The target was a RelE/ParE family toxin from a type II toxin-antitoxin system of Chitinophagaceae, possibly a single domain of the protein.

Target sequence: MEKEIVWTKQAEADFWDIVTYLKECWPPEVLTRFEKALLVKTQLLQKQPSIGFKSHKHSRFRKTFVTKYYAIIYTVKKEQLVILRVVHVRMK

The site combined an N-terminal strand (E4 to W7) with neighbouring helices that presented hydrophobic side chains, such as F15, W16, L38 and L39, beside polar ones, such as E35, T42, Q43 and Q46. The binder was a nanobody, numbered sequentially along its chain.

Starting nanobody: QVQLVESGGGLVQAGGSLRLSCAASGRTSILYAMGWFRQAPGKEREIVGAIDLGNGKTYYADSVRGRVTISRDYAQNTVYLQMNSLKPEDTAVYYCAALTIFRTGPLENEELYAYWGQGTQVTVSS

This is the structural model for those sequences.
């Protein structure tokens, strides 16, 4: 049974910030790859919500890569998969 | 934002065919699926069918199964509804609608659709 996927307002804002950055700073194909990868990942999560690895500090949260540079952070509820953030994959 | 514009509606005799088109414009990269709904006078809006834009999987309501086909043109961001063997009970306003990546789920669930066209009238005479 496929779960509903819902994005928080923060996750939507994250997405648009990334779109703006990629559009301004990179060739158009970089944005296209990101958008396509995100669509593909969303479709995969519909079928396999458990593919992300769990956060070591927050066992309810999972992380899965969209591209080499971006990941989504999400949680799985009874009827919904909730996308919490879209983040750049870089450690400080 | 996304705009959806339907076309192809009109008057047709029972047994005939029509092809409806829905052109999407704006930020179409966020579209996850597109669907066709209809509302006859005095009735609630109901799904006719839908297509997942990523994998091409289609859904058709039982009331139209075998008589309609949904197809798409990726280059033009356009989805078509081919309707055959039309009956007077198919008379309705037909709406194009779209799911975005921001809220997805079963394609038949009308509540998930974020963008809607203005509708196009289909009238099937006997």
């Amino acid at each position: 049974m496929e779960k509903e996927i819902v994005w928080t307002k923060q996750a939507e804002a994250d997405f648009w910030d990334i779109v703006t950055y990629l559009k301004e700073c990179w060739p158009p194909e970089v944005l296209t790859r990101f958008e396509k990868a995100l669509l593909v990942k969303t479709q995969l999560l519909q079928k396999q919500p458990s593919i992300g690895f769990k956060s070591h500090k927050h066992s309810r949260f999972r992380k899965t890569f969209v591209t080499k540079y971006y990941a989504i952070i999400y949680t799985v509820k009874k009827e919904q998969l909730v996308i919490l953030r879209v983040v750049h994959v870089r450690m400080k | 934002q996304v705009q959806l514009v339907e076309s192809g509606g009109g008057l047709v005799q029972a047994g005939g065919s029509l092809r409806l088109s829905c052109a999407a414009s704006g930020r179409t990269s966020i579209l996850y699926a597109m669907g066709w709904f209809r509302q006859a006078p005095g009735k609630e809006r109901e799904i006719v069918g839908a297509i997942d834009l990523g994998n091409g999987k289609t859904y058709y309501a039982d009331s139209v199964r075998g008589r309609v086909t949904i197809s798409r043109d990726y280059a033009q961001n356009t989805v078509y509804l081919q309707m055959n063997s039309l009956k007077p009970e198919d008379t309705a306003v037909y709406y194009c609608a779209a799911l975005t990546i921001f809220r997805t789920g079963p394609l038949e669930n009308e509540e998930l659709y974020a963008y809607w066209g203005q509708g196009t009238q289909v009238t099937v005479s006997s």

All structures and effects on binding came from prediction rather than measurement, and are plausible estimates at most. Each step mutated the template, meaning the best design up to that point.

The first step combined N55K in CDR2 with R103W in CDR3, and ranked far worse. The binder's R103 had formed a salt bridge with target E4, while N55 only grazed target Q43. The variant could not be docked with confidence. Losing the charge pair was a plausible cause, although the two mutations were not tested separately.

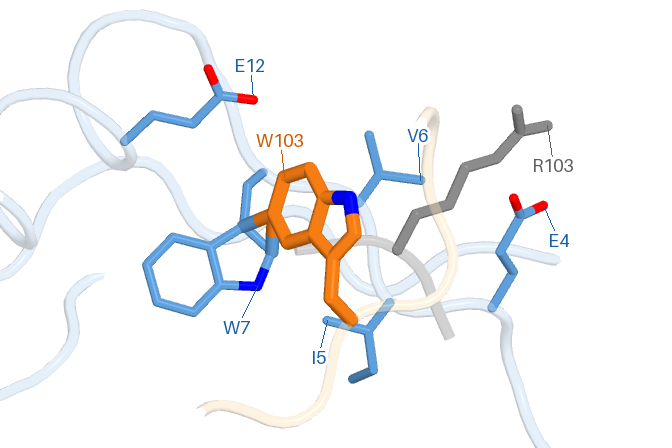
R103W beside target E4 to W7 and E12, with the old side chain gray, the new one orange and target residues blue. The close-ups each come from a single predicted structure, whose polar contacts are dashed; the text goes by what most predictions agree on, which may be fewer bonds.

D52N, in CDR2, increased predicted affinity and entered the template. Both aspartate and asparagine hydrogen-bonded to target Q43. The amide removed a negative charge and can donate as well as accept hydrogen bonds, but the contacts themselves did not explain the gain.

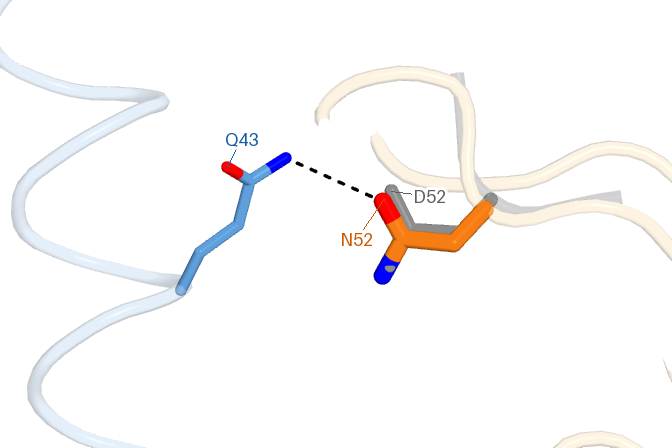
D52N with target Q43.

G105D, in CDR3, was predicted to be highly damaging. The glycine had lain just within reach of target E2, K3, E4 and Q46, and with aspartate no reliable complex emerged. A carboxylate near two glutamates may have been repelled, or the loop may have needed glycine's small size and flexibility.

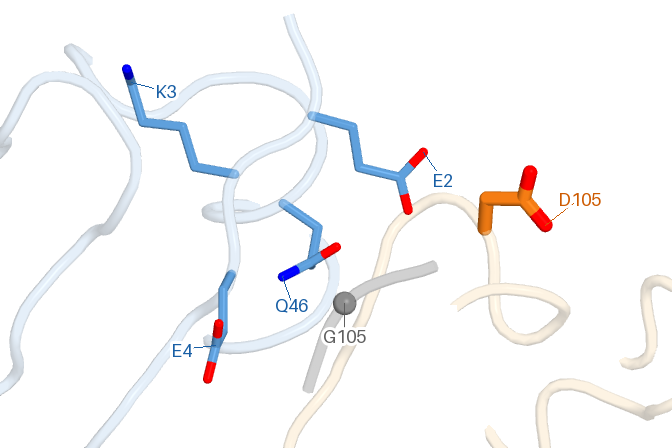
G105D, laid onto the earlier design's pose, with target E2, K3, E4 and Q46.

I30L in CDR1 and L112I in CDR3 together left computed binding about level, and the template stood. Leucine at binder position 30 lay against target F15 and W16 as isoleucine had, while I112 largely withdrew from target E4. The exact shape of these side chains seemed to matter little.

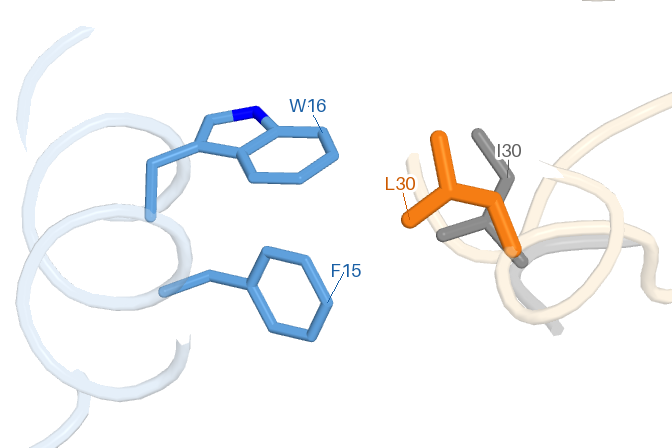
I30L with target F15 and W16.

The pair N52E and P106Y was predicted to be tolerated, but brought no gain and was not kept. The binder's E52 lost the hydrogen bond to target Q43 and sat near the like charge of target E2. In CDR3, Y106 rested against that same glutamate, which proline had scarcely reached. A loss and a gain may have cancelled.

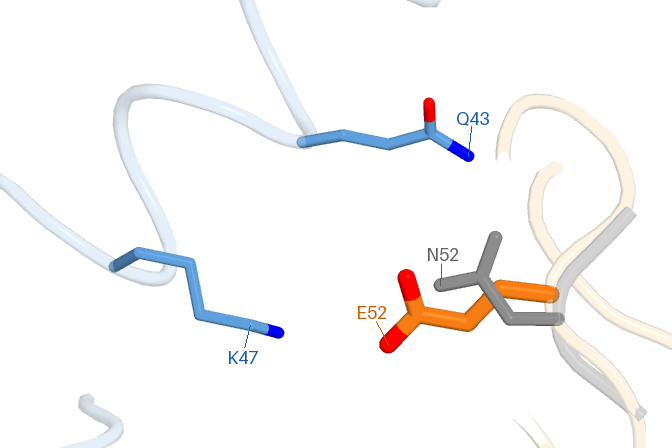
N52E with target Q43 and K47.

With S29V and I30G, both in CDR1, computed binding went up, and the pair was carried forward. The binder's S29 had hydrogen-bonded to target E35, while I30 covered target F15 and W16. Now the roles were exchanged: V29 covered F15, W16 and also V19, and the backbone of G30 bonded to E35. Elsewhere, binder Y32 and N55 gained hydrogen bonds to target Q46 and Q43 respectively, and binder I101 reached target T42. The two mutations probably acted together to reseat the loop.

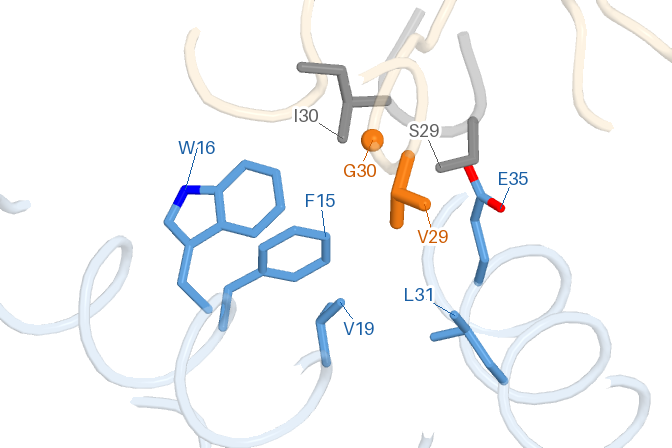
S29V and I30G with target F15, W16, V19, L31 and E35.

Y32L in CDR1 with F102K in CDR3 ranked far worse, leaving no dependable binding pose. The binder's Y32 had contacted target L39 and T42 and bonded to Q46, while F102 had nestled among target W7, E12, F15 and W16. Removing both rings, and putting a charge into a largely aromatic pocket, presumably cost too much packing.

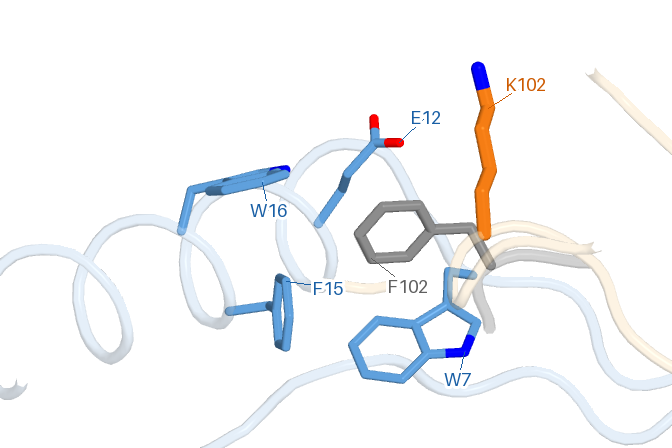
F102K with target W7, E12, F15 and W16.

Predicted affinity decreased sharply with G54L and F102Y. In CDR2, L54 pressed against target K36, L39 and V40, where glycine had only brushed L39. The binder's Y102 stayed in the pocket and hydrogen-bonded to target W16. However, binder Y32 lost target T42, and binder N55 lost its bond to Q43. Either added bulk or a buried hydroxyl may have shifted the interface, so new contacts were no guarantee of improvement.

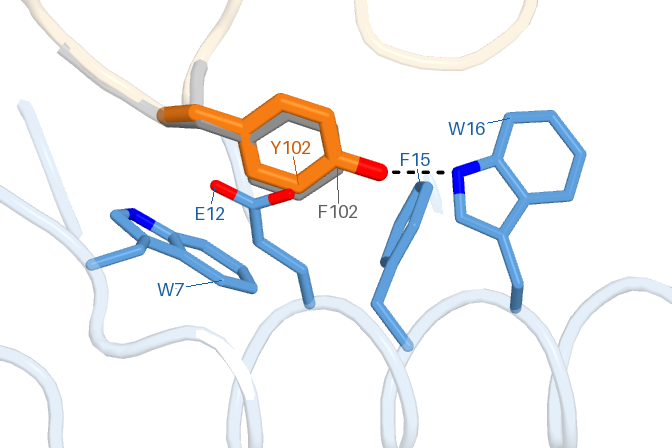
F102Y with target W7, E12, F15 and W16.

T104R, in CDR3, also ranked far worse. Arginine preserved the backbone pairing with target I5, added packing there and bonded to target T42. Yet binder Y32 lost its hold on target T42 and Q46, and binder N55 its bond to Q43. The long side chain apparently disturbed a polar network that accommodated threonine.

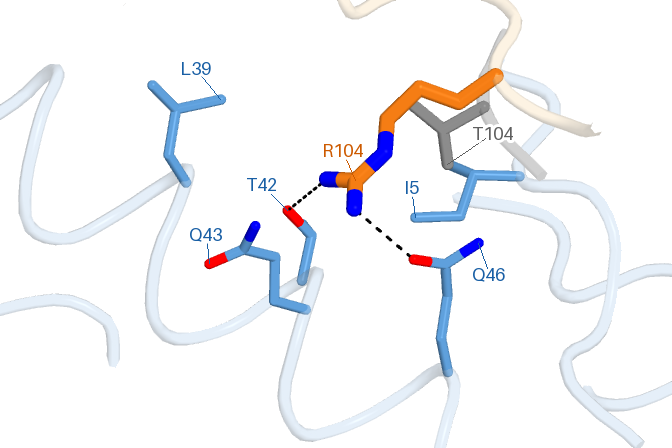
T104R with target I5, L39, T42, Q43 and Q46.

Computed binding fell steeply with I101S in CDR3. Serine retained the backbone hydrogen bond to target W7 but gave up isoleucine's packing against W7, L38, L39 and T42. This single mutation suggested that the backbone bond was insufficient without a hydrophobic side chain to fill the space.

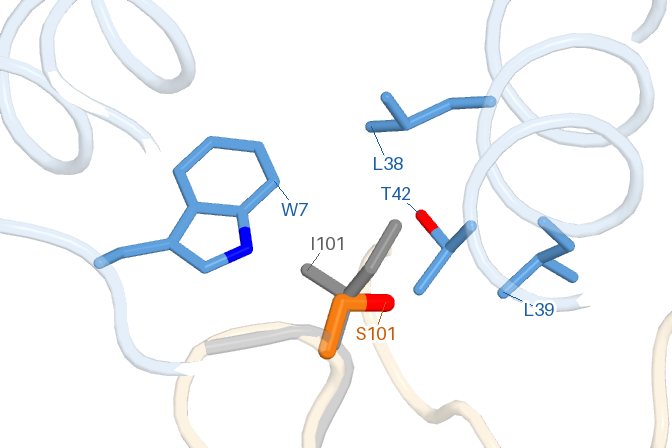
I101S with target W7, L38, L39 and T42.

G30L combined with T104G was predicted to be very damaging. The binder's L30 traded the backbone bond to target E35 for contact with F15 and W16, and binder V29 lost target V19. G104 still paired with target I5, but the binder's Y32 and N55 lost contacts with target T42 and Q43 respectively. Leucine had been acceptable beside S29, so the cause may have been competition with V29, a looser CDR3, or both.

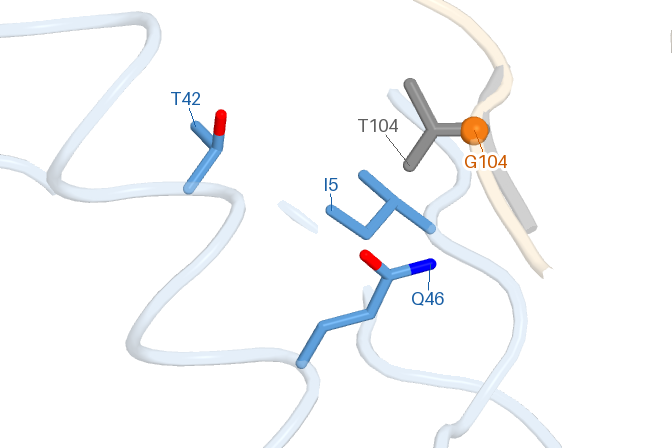
T104G with target I5, T42 and Q46.

V29P made little difference to predicted affinity, and valine was retained. Proline covered the same target residues, F15, W16 and V19, and also touched E35. A compact nonpolar side chain of either shape seemed to suit this patch.

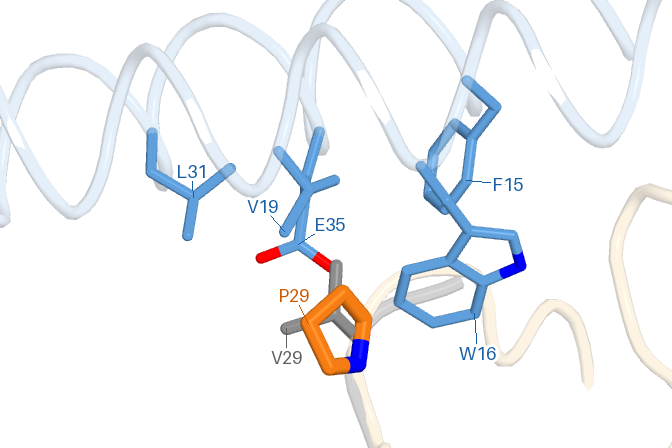
V29P with target F15, W16, V19, L31 and E35.

L99I and P106R, both in CDR3, were predicted to be advantageous and joined the template. Binder position 99 had no persistent target contact before or after, and R106 only skimmed target E2. Elsewhere, binder V29 gained target L31, and binder R103 gained target V6. A subtle change in loop shape or attraction to the acidic N-terminus may have helped, but neither mutation could be credited alone.

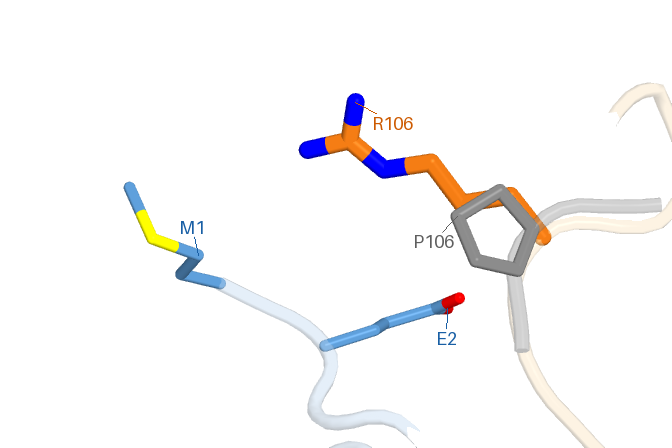
P106R with target M1 and E2.

G105D, applied to this newer template, again ranked far worse. The glycine had sat close to target K3, E4 and Q46, and aspartate once more left the pose uncertain. The neighbouring arginine in the binder evidently did not compensate.

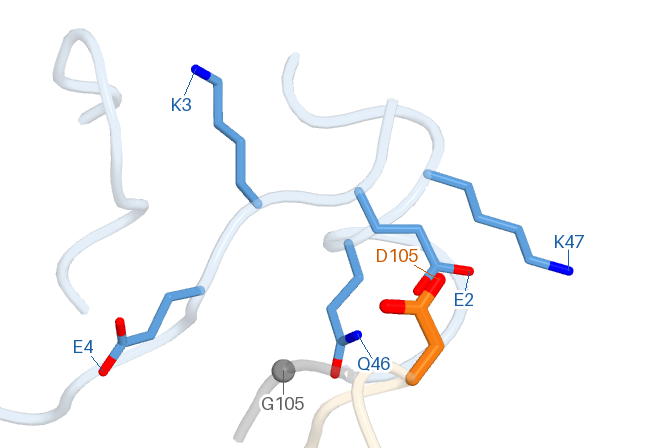
G105D, overlaid on the earlier design's pose, with target E2, K3, E4, Q46 and K47.

With R27Y in CDR1, computed binding went down. Tyrosine lay against target W16 as arginine had, but the recently gained contacts of binder V29 with target L31 and binder R103 with target V6 disappeared. The local contact did not explain the decline, which may have reflected a small shift of the whole binder.

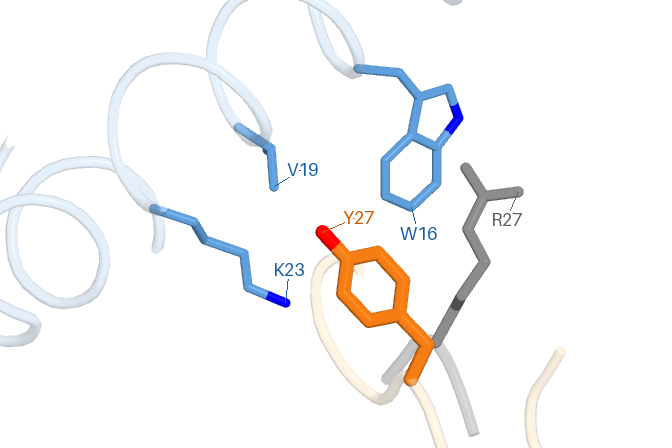
R27Y with target W16, V19 and K23.

I101F with F102I greatly decreased predicted affinity. Both backbone bonds to target W7 survived, but the binder's F101 left target L38, L39 and T42 for F15 and W16, while I102 packed only against target E12. The two positions appeared to need different shapes, even though this swap preserved the loop's composition.

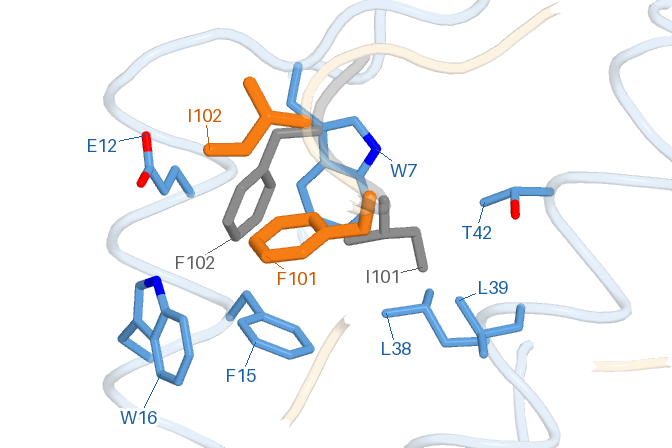
I101F and F102I with target W7, E12, F15, W16, L38, L39 and T42.

T28N in CDR1 together with I101F ranked far worse as well. Binder position 28 remained in marginal contact with target E35. This time F101 kept target W7, L38 and L39 and added F15 and E35, but both it and binder Y32 lost target T42, and binder R103 lost target V6. The ring may have been too bulky, although it was never tested alone.

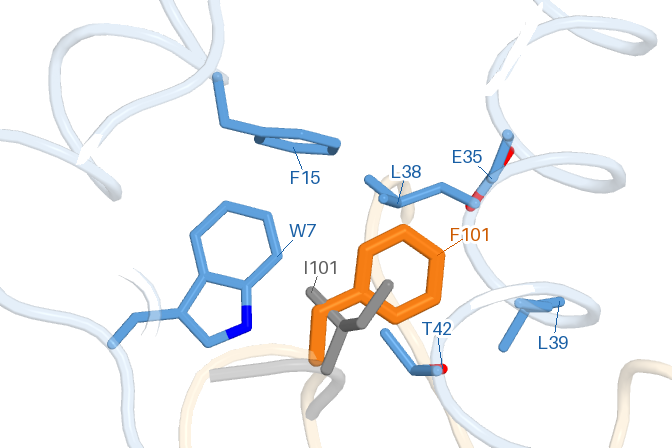
I101F with target W7, F15, E35, L38, L39 and T42.

Y32L with L112K lowered computed binding substantially. The binder's K112 formed a salt bridge with target E4, but L32 retained only target L39, losing T42, Q43 and the hydrogen bond to Q46. Both variants containing Y32L fared badly, which suggested that tyrosine's reach and hydroxyl mattered.

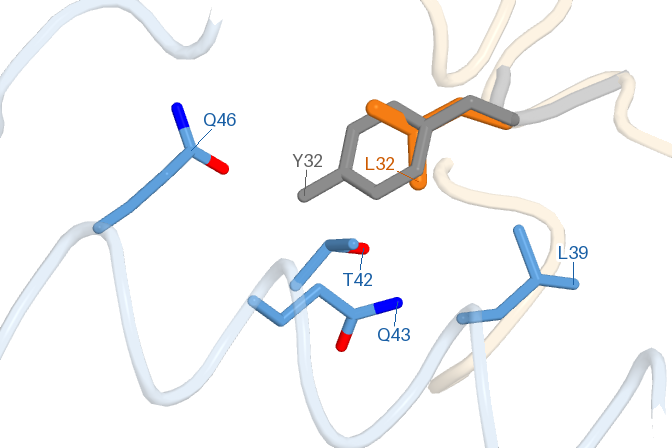
Y32L with target L39, T42, Q43 and Q46.

The best design therefore carried S29V, I30G, D52N, L99I and P106R. It ranked far better than the starting nanobody, and its interface was predicted with confidence.

Final nanobody: QVQLVESGGGLVQAGGSLRLSCAASGRTVGLYAMGWFRQAPGKEREIVGAINLGNGKTYYADSVRGRVTISRDYAQNTVYLQMNSLKPEDTAVYYCAAITIFRTGRLENEELYAYWGQGTQVTVSS

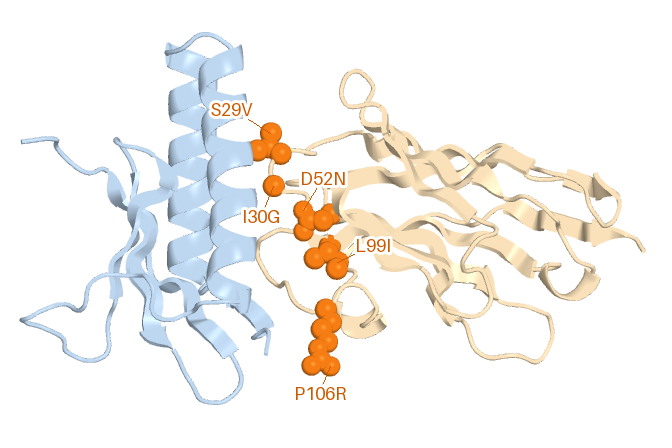
The whole final complex, with the target pale blue, the binder pale orange and side chains that differ from the start as orange spheres.

The predictions favored a CDR3 that paired its backbone with target I5 and W7 while filling the adjacent hydrophobic surface. That meant a branched aliphatic residue at binder position 101, against target L38 and L39, and phenylalanine at 102, among target W7, F15 and W16. Arginine at binder 103 met target E4, followed by a compact threonine at 104 and glycine at 105.

In CDR1, the models preferred arginine at 27, valine or proline at 29 over target F15 and V19, glycine at 30 beside target E35, and tyrosine at 32 reaching target Q46. In CDR2, asparagines at 52 and 55 supplied hydrogen bonds to target Q43. The clearest changes to avoid were serine at binder 101, arginine at 104 and aspartate at 105, while variants that altered Y32 or F102, or put a ring at 101, also ranked poorly. Added contacts were generally not predicted to pay when they came at the expense of those around target T42, Q43 and Q46.